Designing a nanobody against a DUF1330 domain-containing protein

The target is a DUF1330 domain-containing protein from Rhodospirillales, with this sequence: MAAYVIYNLTELVDEKAMGDYVQKFNAMFGKYDGKVLAIAPDFDVLEGDWNAERVVIIEFADMHALKRWHDADEYHPLIKLRQSAARGDMIALTGLG

The starting nanobody, numbered sequentially rather than by an antibody scheme, is: EVQLVESGGGLVQAGESLRLSCAASGSLPFLYAMGWYRQPPGKQREGVAAIFSDGTTNYAESVKGRFAISKANAKNTVYLQMNSLRPEDTAVYYCKVDLIFMTYWGQGTQVTVSS

Modelled complex:
Amino acid sequence: MAAYVIYNLTELVDEKAMGDYVQKFNAMFGKYDGKVLAIAPDFDVLEGDWNAERVVIIEFADMHALKRWHDADEYHPLIKLRQSAARGDMIALTGLG
Amino acid sequence: EVQLVESGGGLVQAGESLRLSCAASGSLPFLYAMGWYRQPPGKQREGVAAIFSDGTTNYAESVKGRFAISKANAKNTVYLQMNSLRPEDTAVYYCKVDLIFMTYWGQGTQVTVSS
């Protein structure tokens, strides 16, 4: 069953660090077989409060593949870099397909 | 760091055409969209046209049929062909590039359409 990362970027606090993160993410992400499905710098809030500047959705073949990326030793320093550059929340969930 | 360089602006008469170019320096990993916004005198910045990574396009209603957006992937360049220009199209035109985690803006290029 496919698995999904949903990342809500609520505030960009360091543009230079985020630029660095994007380049490093690109250099390593290809080996993990994730597919970026949505990058939503603009979205409609249909109900409730939603305080994100950007929403990112990434699909993986299954939760094992997702966690192989997220828990990878090489990604760990990039997690710290991303968190220094922006406030946000990241979740993982399993789809029905 | 990504740098955006717009070109092609200028002064033209109503009914004439201009072609804007925006070249991105540096890598554009996980490019989502490239596009054009404009800020008319004394007004808020508004969307004009966008081209998405899957090749689909979107236009403001006021420019449909007159403006065409296109891109040259090998050159990281987006173009805006502006035909049948009207005085109402007078604005500073800004290039916008959306990547996975951030957005870049160009410095803007002036387009002035005299009646």

All structures and binding outcomes here come from computed models of the complex, not from measurements.

What happens if the starting nanobody takes P29→K in CDR1, with I100→M and F101→W in CDR3?

Prediction: The design is more likely to bind, by the model, and becomes the baseline. K29 gives up proline's contact with target Q23 but hydrogen bonds to the backbone of target N26. M100 keeps isoleucine's contacts with target V36, I39 and V56 and also reaches F25 and I58. W101 stays against target Y7, Y21, V22 and F25, trading M18, V56 and a backbone hydrogen bond to R54 for R82. Larger or longer side chains may fill this hydrophobic surface better, though no single change can take the credit.

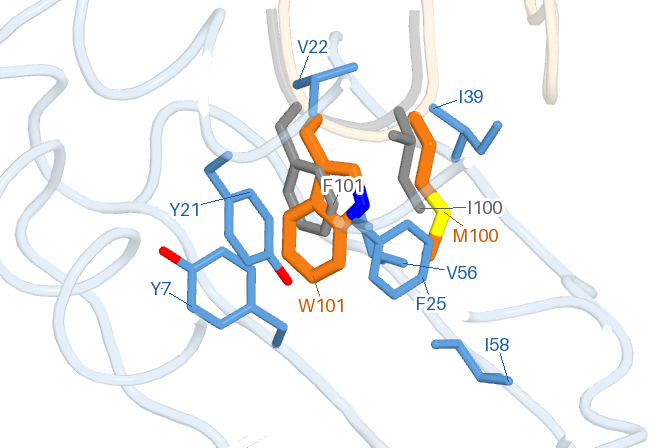
F101→W and I100→M near target Y7, Y21, F25 and V56, with old side chains gray, new ones orange and target residues blue. Each close-up shows one of several predicted models, with close polar atoms joined by dashes; the description keeps to bonds found in a majority of the models.

How does the baseline respond to S27→N, K29→L and Y32→I in CDR1, plus M102→W in CDR3?

Prediction: Binding is far less likely in the model, so the baseline stays. No reliable pose emerges to show new contacts. Leucine lacks the amino group of K29, isoleucine removes the ring lying on target I39 and P41, and tryptophan adds bulk where M102 meets target E15 and M18. Any of these could be responsible.

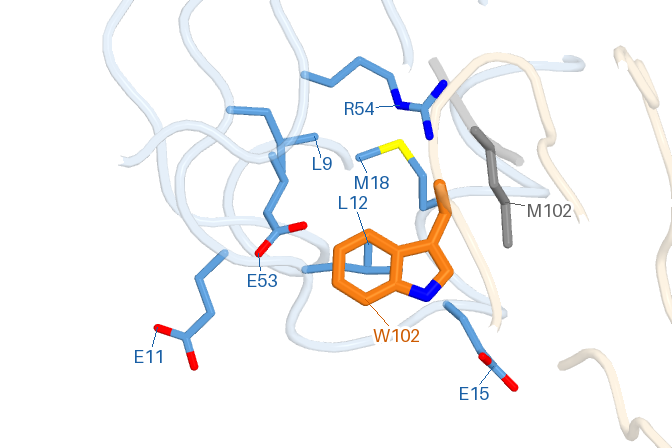
M102→W near target L9, E15, M18 and R54.

What does Y32→H do alone?

Prediction: By the model, the design is about as likely to bind, and the change is not kept. Histidine rests on target I39 and P41, as tyrosine does, and adds a hydrogen bond to the I39 backbone. Either ring seems adequate, perhaps because the new bond only replaces one made with water.

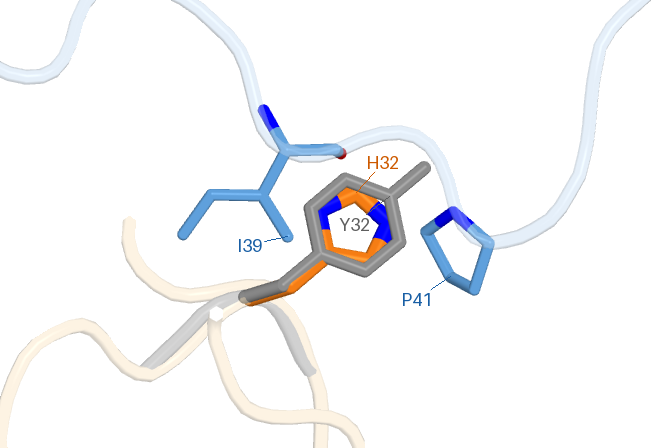
Y32→H beside target I39 and P41.

Suppose we combine F30→V in CDR1 with M100→L, W101→F and T103→N in CDR3. What follows?

Prediction: The model finds this design far less likely to bind, and it is set aside. Its placement on the target is uncertain. In the baseline, binder F30, M100 and W101 all press on target F25, while T103 hydrogen bonds to target R54. Shrinking or reshaping three hydrophobic side chains at once may undo that packing.

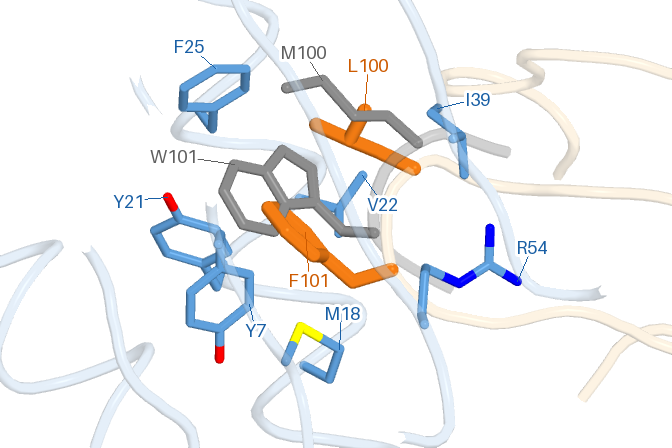
W101→F and M100→L near target Y7, Y21, F25 and I39.

What about S27→W and Y32→W in CDR1, together with L99→H in CDR3?

Prediction: This design is less likely to bind, by the model, and the baseline holds. W27 lies against target N26, which serine only grazes. H99 keeps the backbone hydrogen bond to target R54, and adds contact with V22 and a hydrogen bond to N26. However, W32 retains target I39 without P41, binder D98 also loses P41, and binder F30 loses target V36. The added bulk may shift the loops at a cost the new contacts cannot repay.

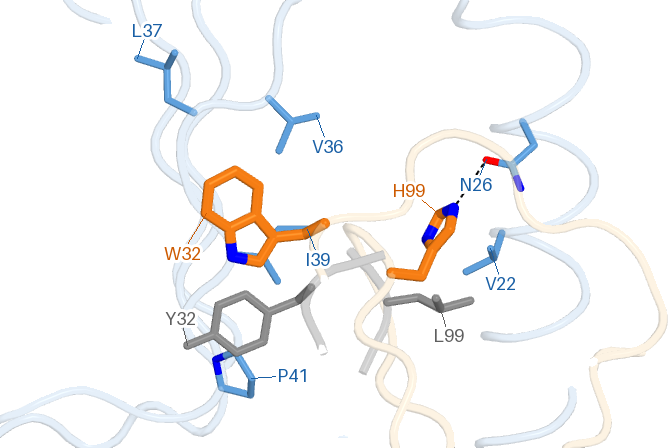
L99→H and Y32→W near target V22, N26, I39 and P41.

Now take L31→I and Y32→H in CDR1, with L99→E and T103→A in CDR3. How does the design fare?

Prediction: The model rates it more likely to bind, and all four changes enter the baseline. I31 brushes target I39, where leucine has no steady contact, and H32 again bonds to the I39 backbone. E99 keeps the backbone bond to target R54 and adds a hydrogen bond to N26. A103 loses threonine's hydrogen bond to R54, but binder D98 now forms a salt bridge with that arginine. Binder M102 gains target V22, while M100 loses I58. The charge pairing may help, though the changes are not separated, and H32 alone made no clear difference earlier.

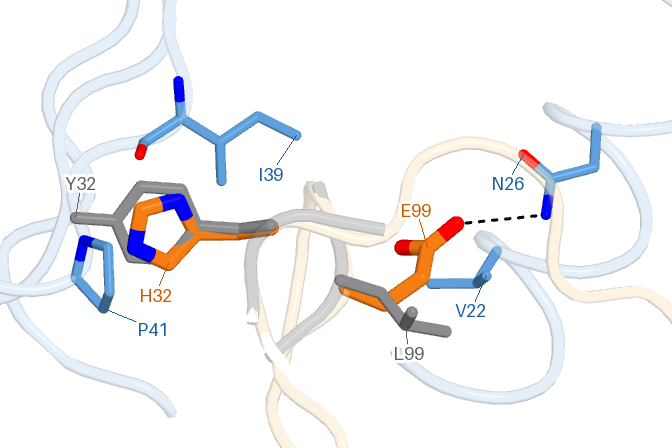
Y32→H and L99→E near target V22, N26, I39 and P41.

What comes of the single CDR1 change G26→L?

Prediction: Binding becomes more likely by the model, and L26 joins the baseline. Glycine makes no lasting contact, whereas leucine lies against Q23 on a target helix. Binder E99 gains target V22 but loses its hydrogen bond to N26, and binder F30 also leaves N26. Leucine probably helps by covering more surface, and may also stiffen the loop.

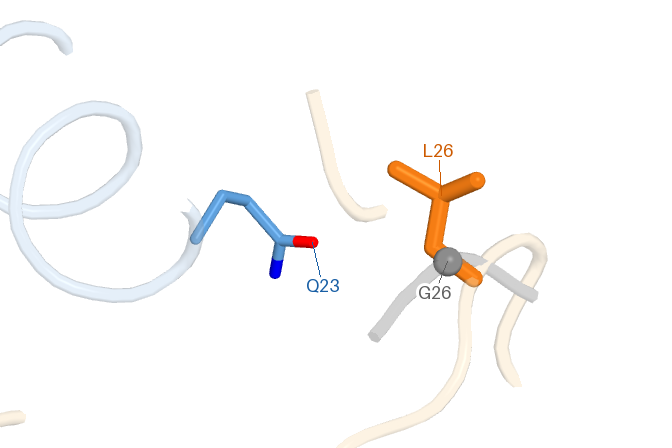
G26→L beside target Q23.

Where does H32→E take the design?

Prediction: It is less likely to bind, according to the model, so H32 stays. Glutamate still touches target I39, but loses P41 and the hydrogen bond to the I39 backbone. A flexible, charged side chain seems a poorer cover than a ring for these nonpolar residues.

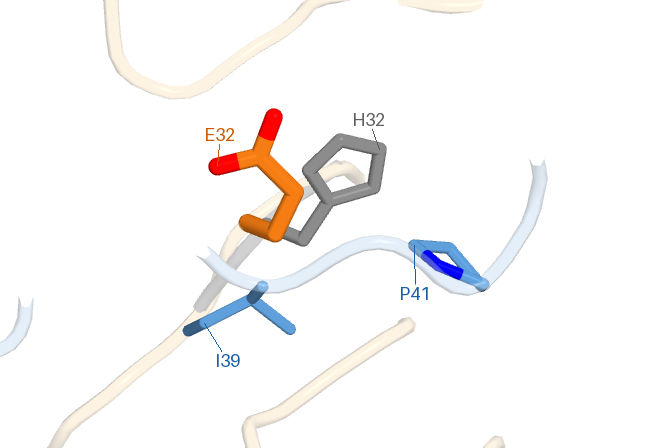
H32→E beside target I39 and P41.

What is the effect of M100→F in CDR3?

Prediction: This one change makes the design far less likely to bind, by the model, and methionine stays. No dependable pose is found. M100 fits among target F25, V36, I39 and V56, and although phenylalanine is also hydrophobic, its rigid ring may not fit a space that a flexible chain can follow.

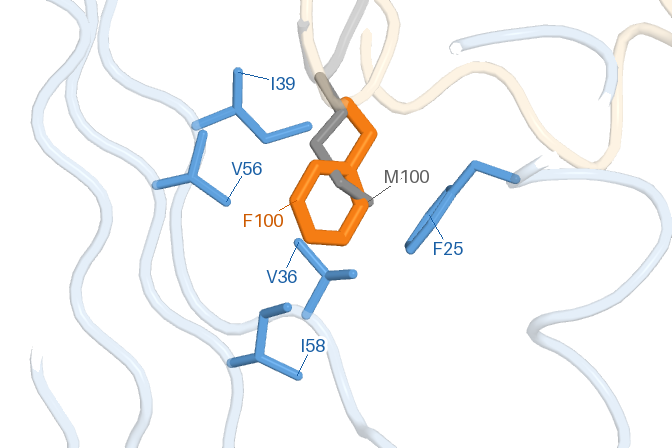
M100→F among target F25, V36, I39, V56 and I58.

How do L28→V in CDR1 and D98→G and E99→Y in CDR3 work together?

Prediction: Binding is far less likely in the model, and none is kept. The complex cannot be placed with confidence. Binder L28 only skims the target, but D98 touches target P41 and pairs with R54, which glycine cannot do. Losing that salt bridge is a plausible cause, as is a bulky tyrosine where E99 meets target V22.

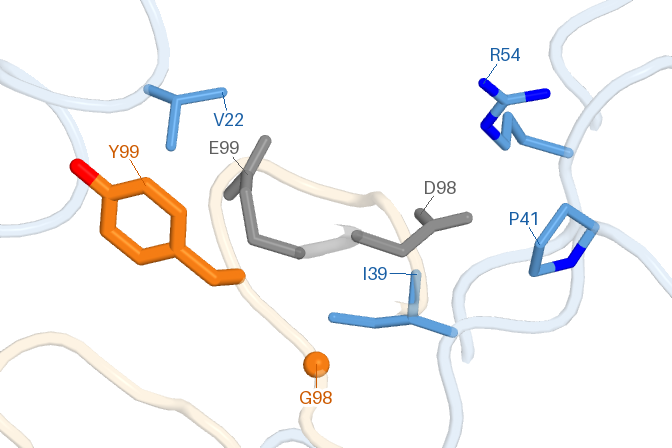
E99→Y and D98→G near target V22, I39, P41 and R54.

And what if the only change is H32→S?

Prediction: The model makes this design far less likely to bind, with no trustworthy pose, and the baseline stands. Serine can form hydrogen bonds, but is probably too short to cover target I39 and P41 as histidine does. Taken with tyrosine and glutamate, this suggests that a flat ring matters more here than polarity.

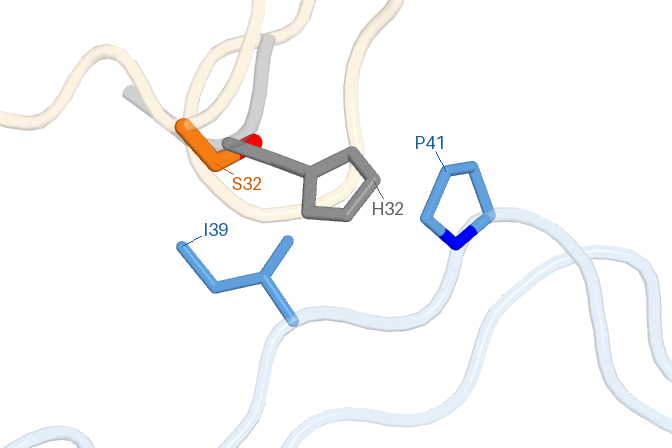
H32→S beside target I39 and P41, with the variant laid onto the earlier design's pose.

Consider S27→Y in CDR1 with E99→D, M100→I and Y104→G in CDR3. What should we expect?

Prediction: By the model, the design is far less likely to bind, and it is dropped. Y27, whose predecessor grazes target Q23, makes a backbone hydrogen bond with target N26. D99 also bonds to N26 but loses V22, and I100 keeps methionine's partners and adds target I58. G104 gives up light contact with target G19 and V22, and binder D98 loses target P41. These modest shifts do not explain so large a fall.

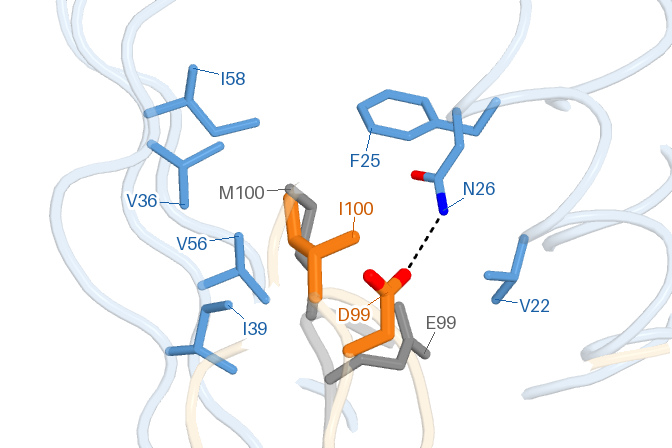
M100→I and E99→D near target V22, F25, N26 and V56.

What results from L26→G in CDR1 with E99→G, M100→I and A103→T in CDR3?

Prediction: This combination is far less likely to bind in the model, leaving the baseline unchanged. G26 loses target Q23, undoing a change that helped alone. G99 keeps its backbone bond to target R54 but loses V22. I100 meets the same residues as methionine, and binder W101 gains target M18. T103 regains its hydrogen bond to R54 as the salt bridge from binder D98 disappears, suggesting that the two compete for the arginine.

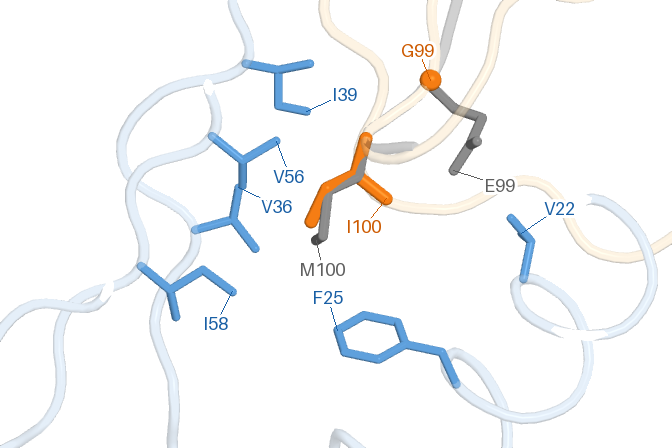
M100→I and E99→G near target V22, F25, V36 and V56.

How does the design do with H32→Y in CDR1, and M100→A and W101→F in CDR3?

Prediction: The model judges it far less likely to bind, so the changes are discarded. Y32 covers target I39 and P41 without the hydrogen bond. F101 trades target R82 for M18 and a backbone bond to R54, binder F30 gains target N26, and binder M102 loses target V22. A100 keeps only target I39, abandoning F25, V36 and V56. That hollow is the likeliest cause, since tyrosine and histidine performed alike earlier, though F101 may contribute.

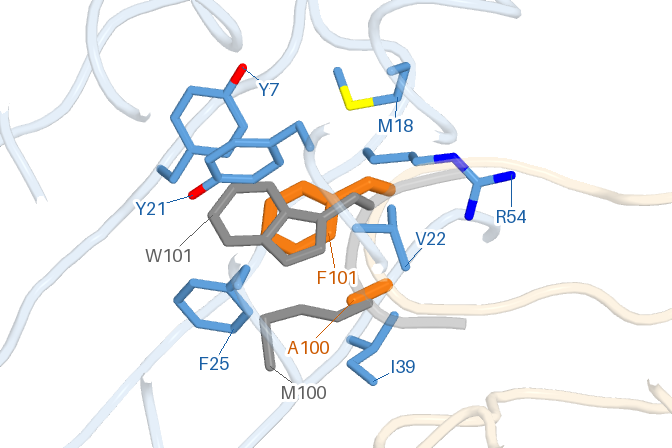
W101→F and M100→A near target Y7, Y21, F25 and I39.

What do L26→P and S27→G in CDR1 do alongside W101→T and A103→I in CDR3?

Prediction: They leave the design far less likely to bind, by the model, and are not adopted. P26 loses target Q23, G27 forms a backbone bond with target N26, and I103 grazes target R54 as alanine does. T101 touches target L9, M18 and R54 in place of all of tryptophan's partners, including the aromatic Y7, Y21 and F25. Despite some gains at target N26 and V22, binder F30, H32 and D98 lose packing on target F29, I39 and P41, respectively. Removing the large ring may unsettle both loops.

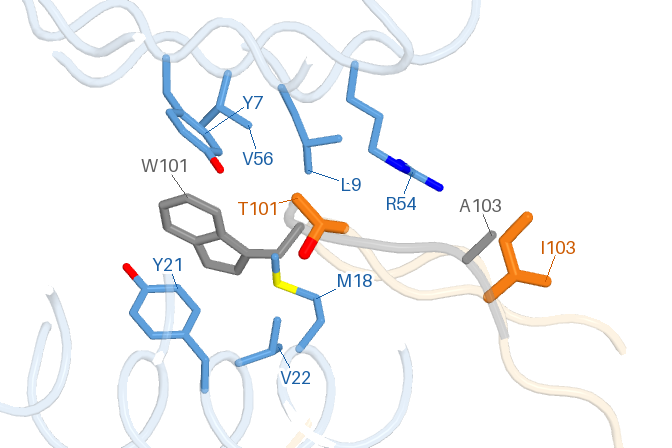
W101→T and A103→I near target Y7, L9, M18, Y21 and R54.

What if we make L28→Y and F30→G in CDR1, and D98→L in CDR3?

Prediction: Binding is far less likely by the model, which finds no convincing pose, and the baseline remains. Glycine removes the ring resting on target F25, F29 and V36, leucine cannot pair with target R54, and tyrosine enlarges a residue that only skims the target helix. Their separate effects are unknown.

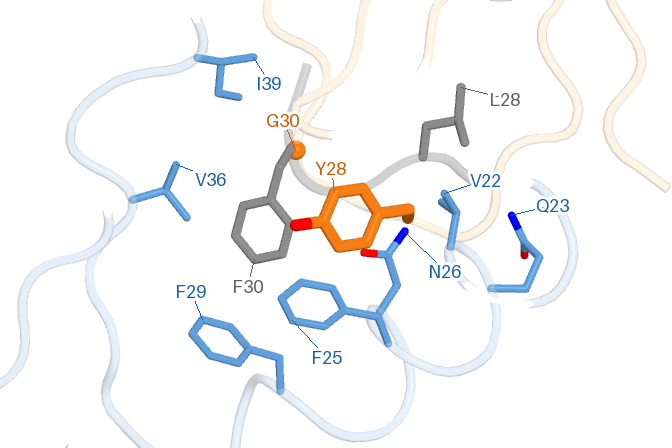
F30→G and L28→Y near target Q23, F25, F29 and V36, with the variant laid onto the earlier design's pose.

The best design overall carries G26→L, P29→K, L31→I, Y32→H, L99→E, I100→M, F101→W and T103→A. By the model, it is far more likely to bind than the starting nanobody, although its predicted interface is only moderately confident.

Its sequence is: EVQLVESGGGLVQAGESLRLSCAASLSLKFIHAMGWYRQPPGKQREGVAAIFSDGTTNYAESVKGRFAISKANAKNTVYLQMNSLRPEDTAVYYCKVDEMWMAYWGQGTQVTVSS

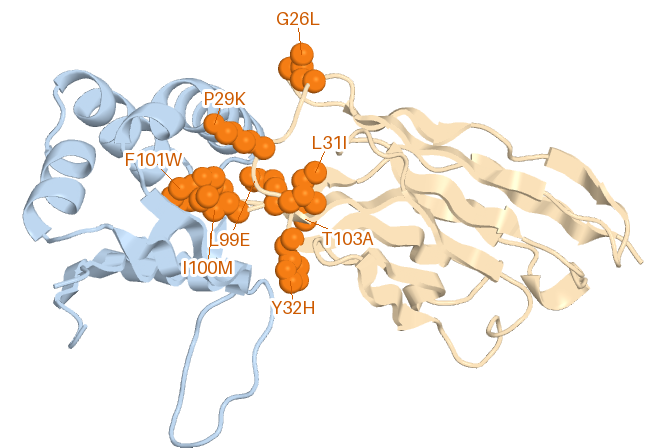
The whole final complex, with the target pale blue, the binder pale orange and side chains that differ from the start as orange spheres.

So what does this target want from a binder? The predictions favor a hydrophobic core around target F25, with a flexible methionine at binder position 100 reaching target V36, I39 and V56, a large aromatic at 101 against target Y7, Y21 and V22, and phenylalanine at 30 against target F29 and V36. Around that core, they favor histidine or tyrosine at 32 over target I39 and P41, and leucine at 26 on target Q23. They also support aspartate at 98 pairing with target R54, alongside glutamate at 99 and a small residue at 103. The evidence for positions 30, 98, 99, 101 and 103 comes only from combined changes.

The clearest things to avoid are phenylalanine at 100 and serine or glutamate at 32. Designs that shrink the core side chains or remove D98 also fare poorly in the model, and extra hydrogen bonds alone are no reason to expect better binding.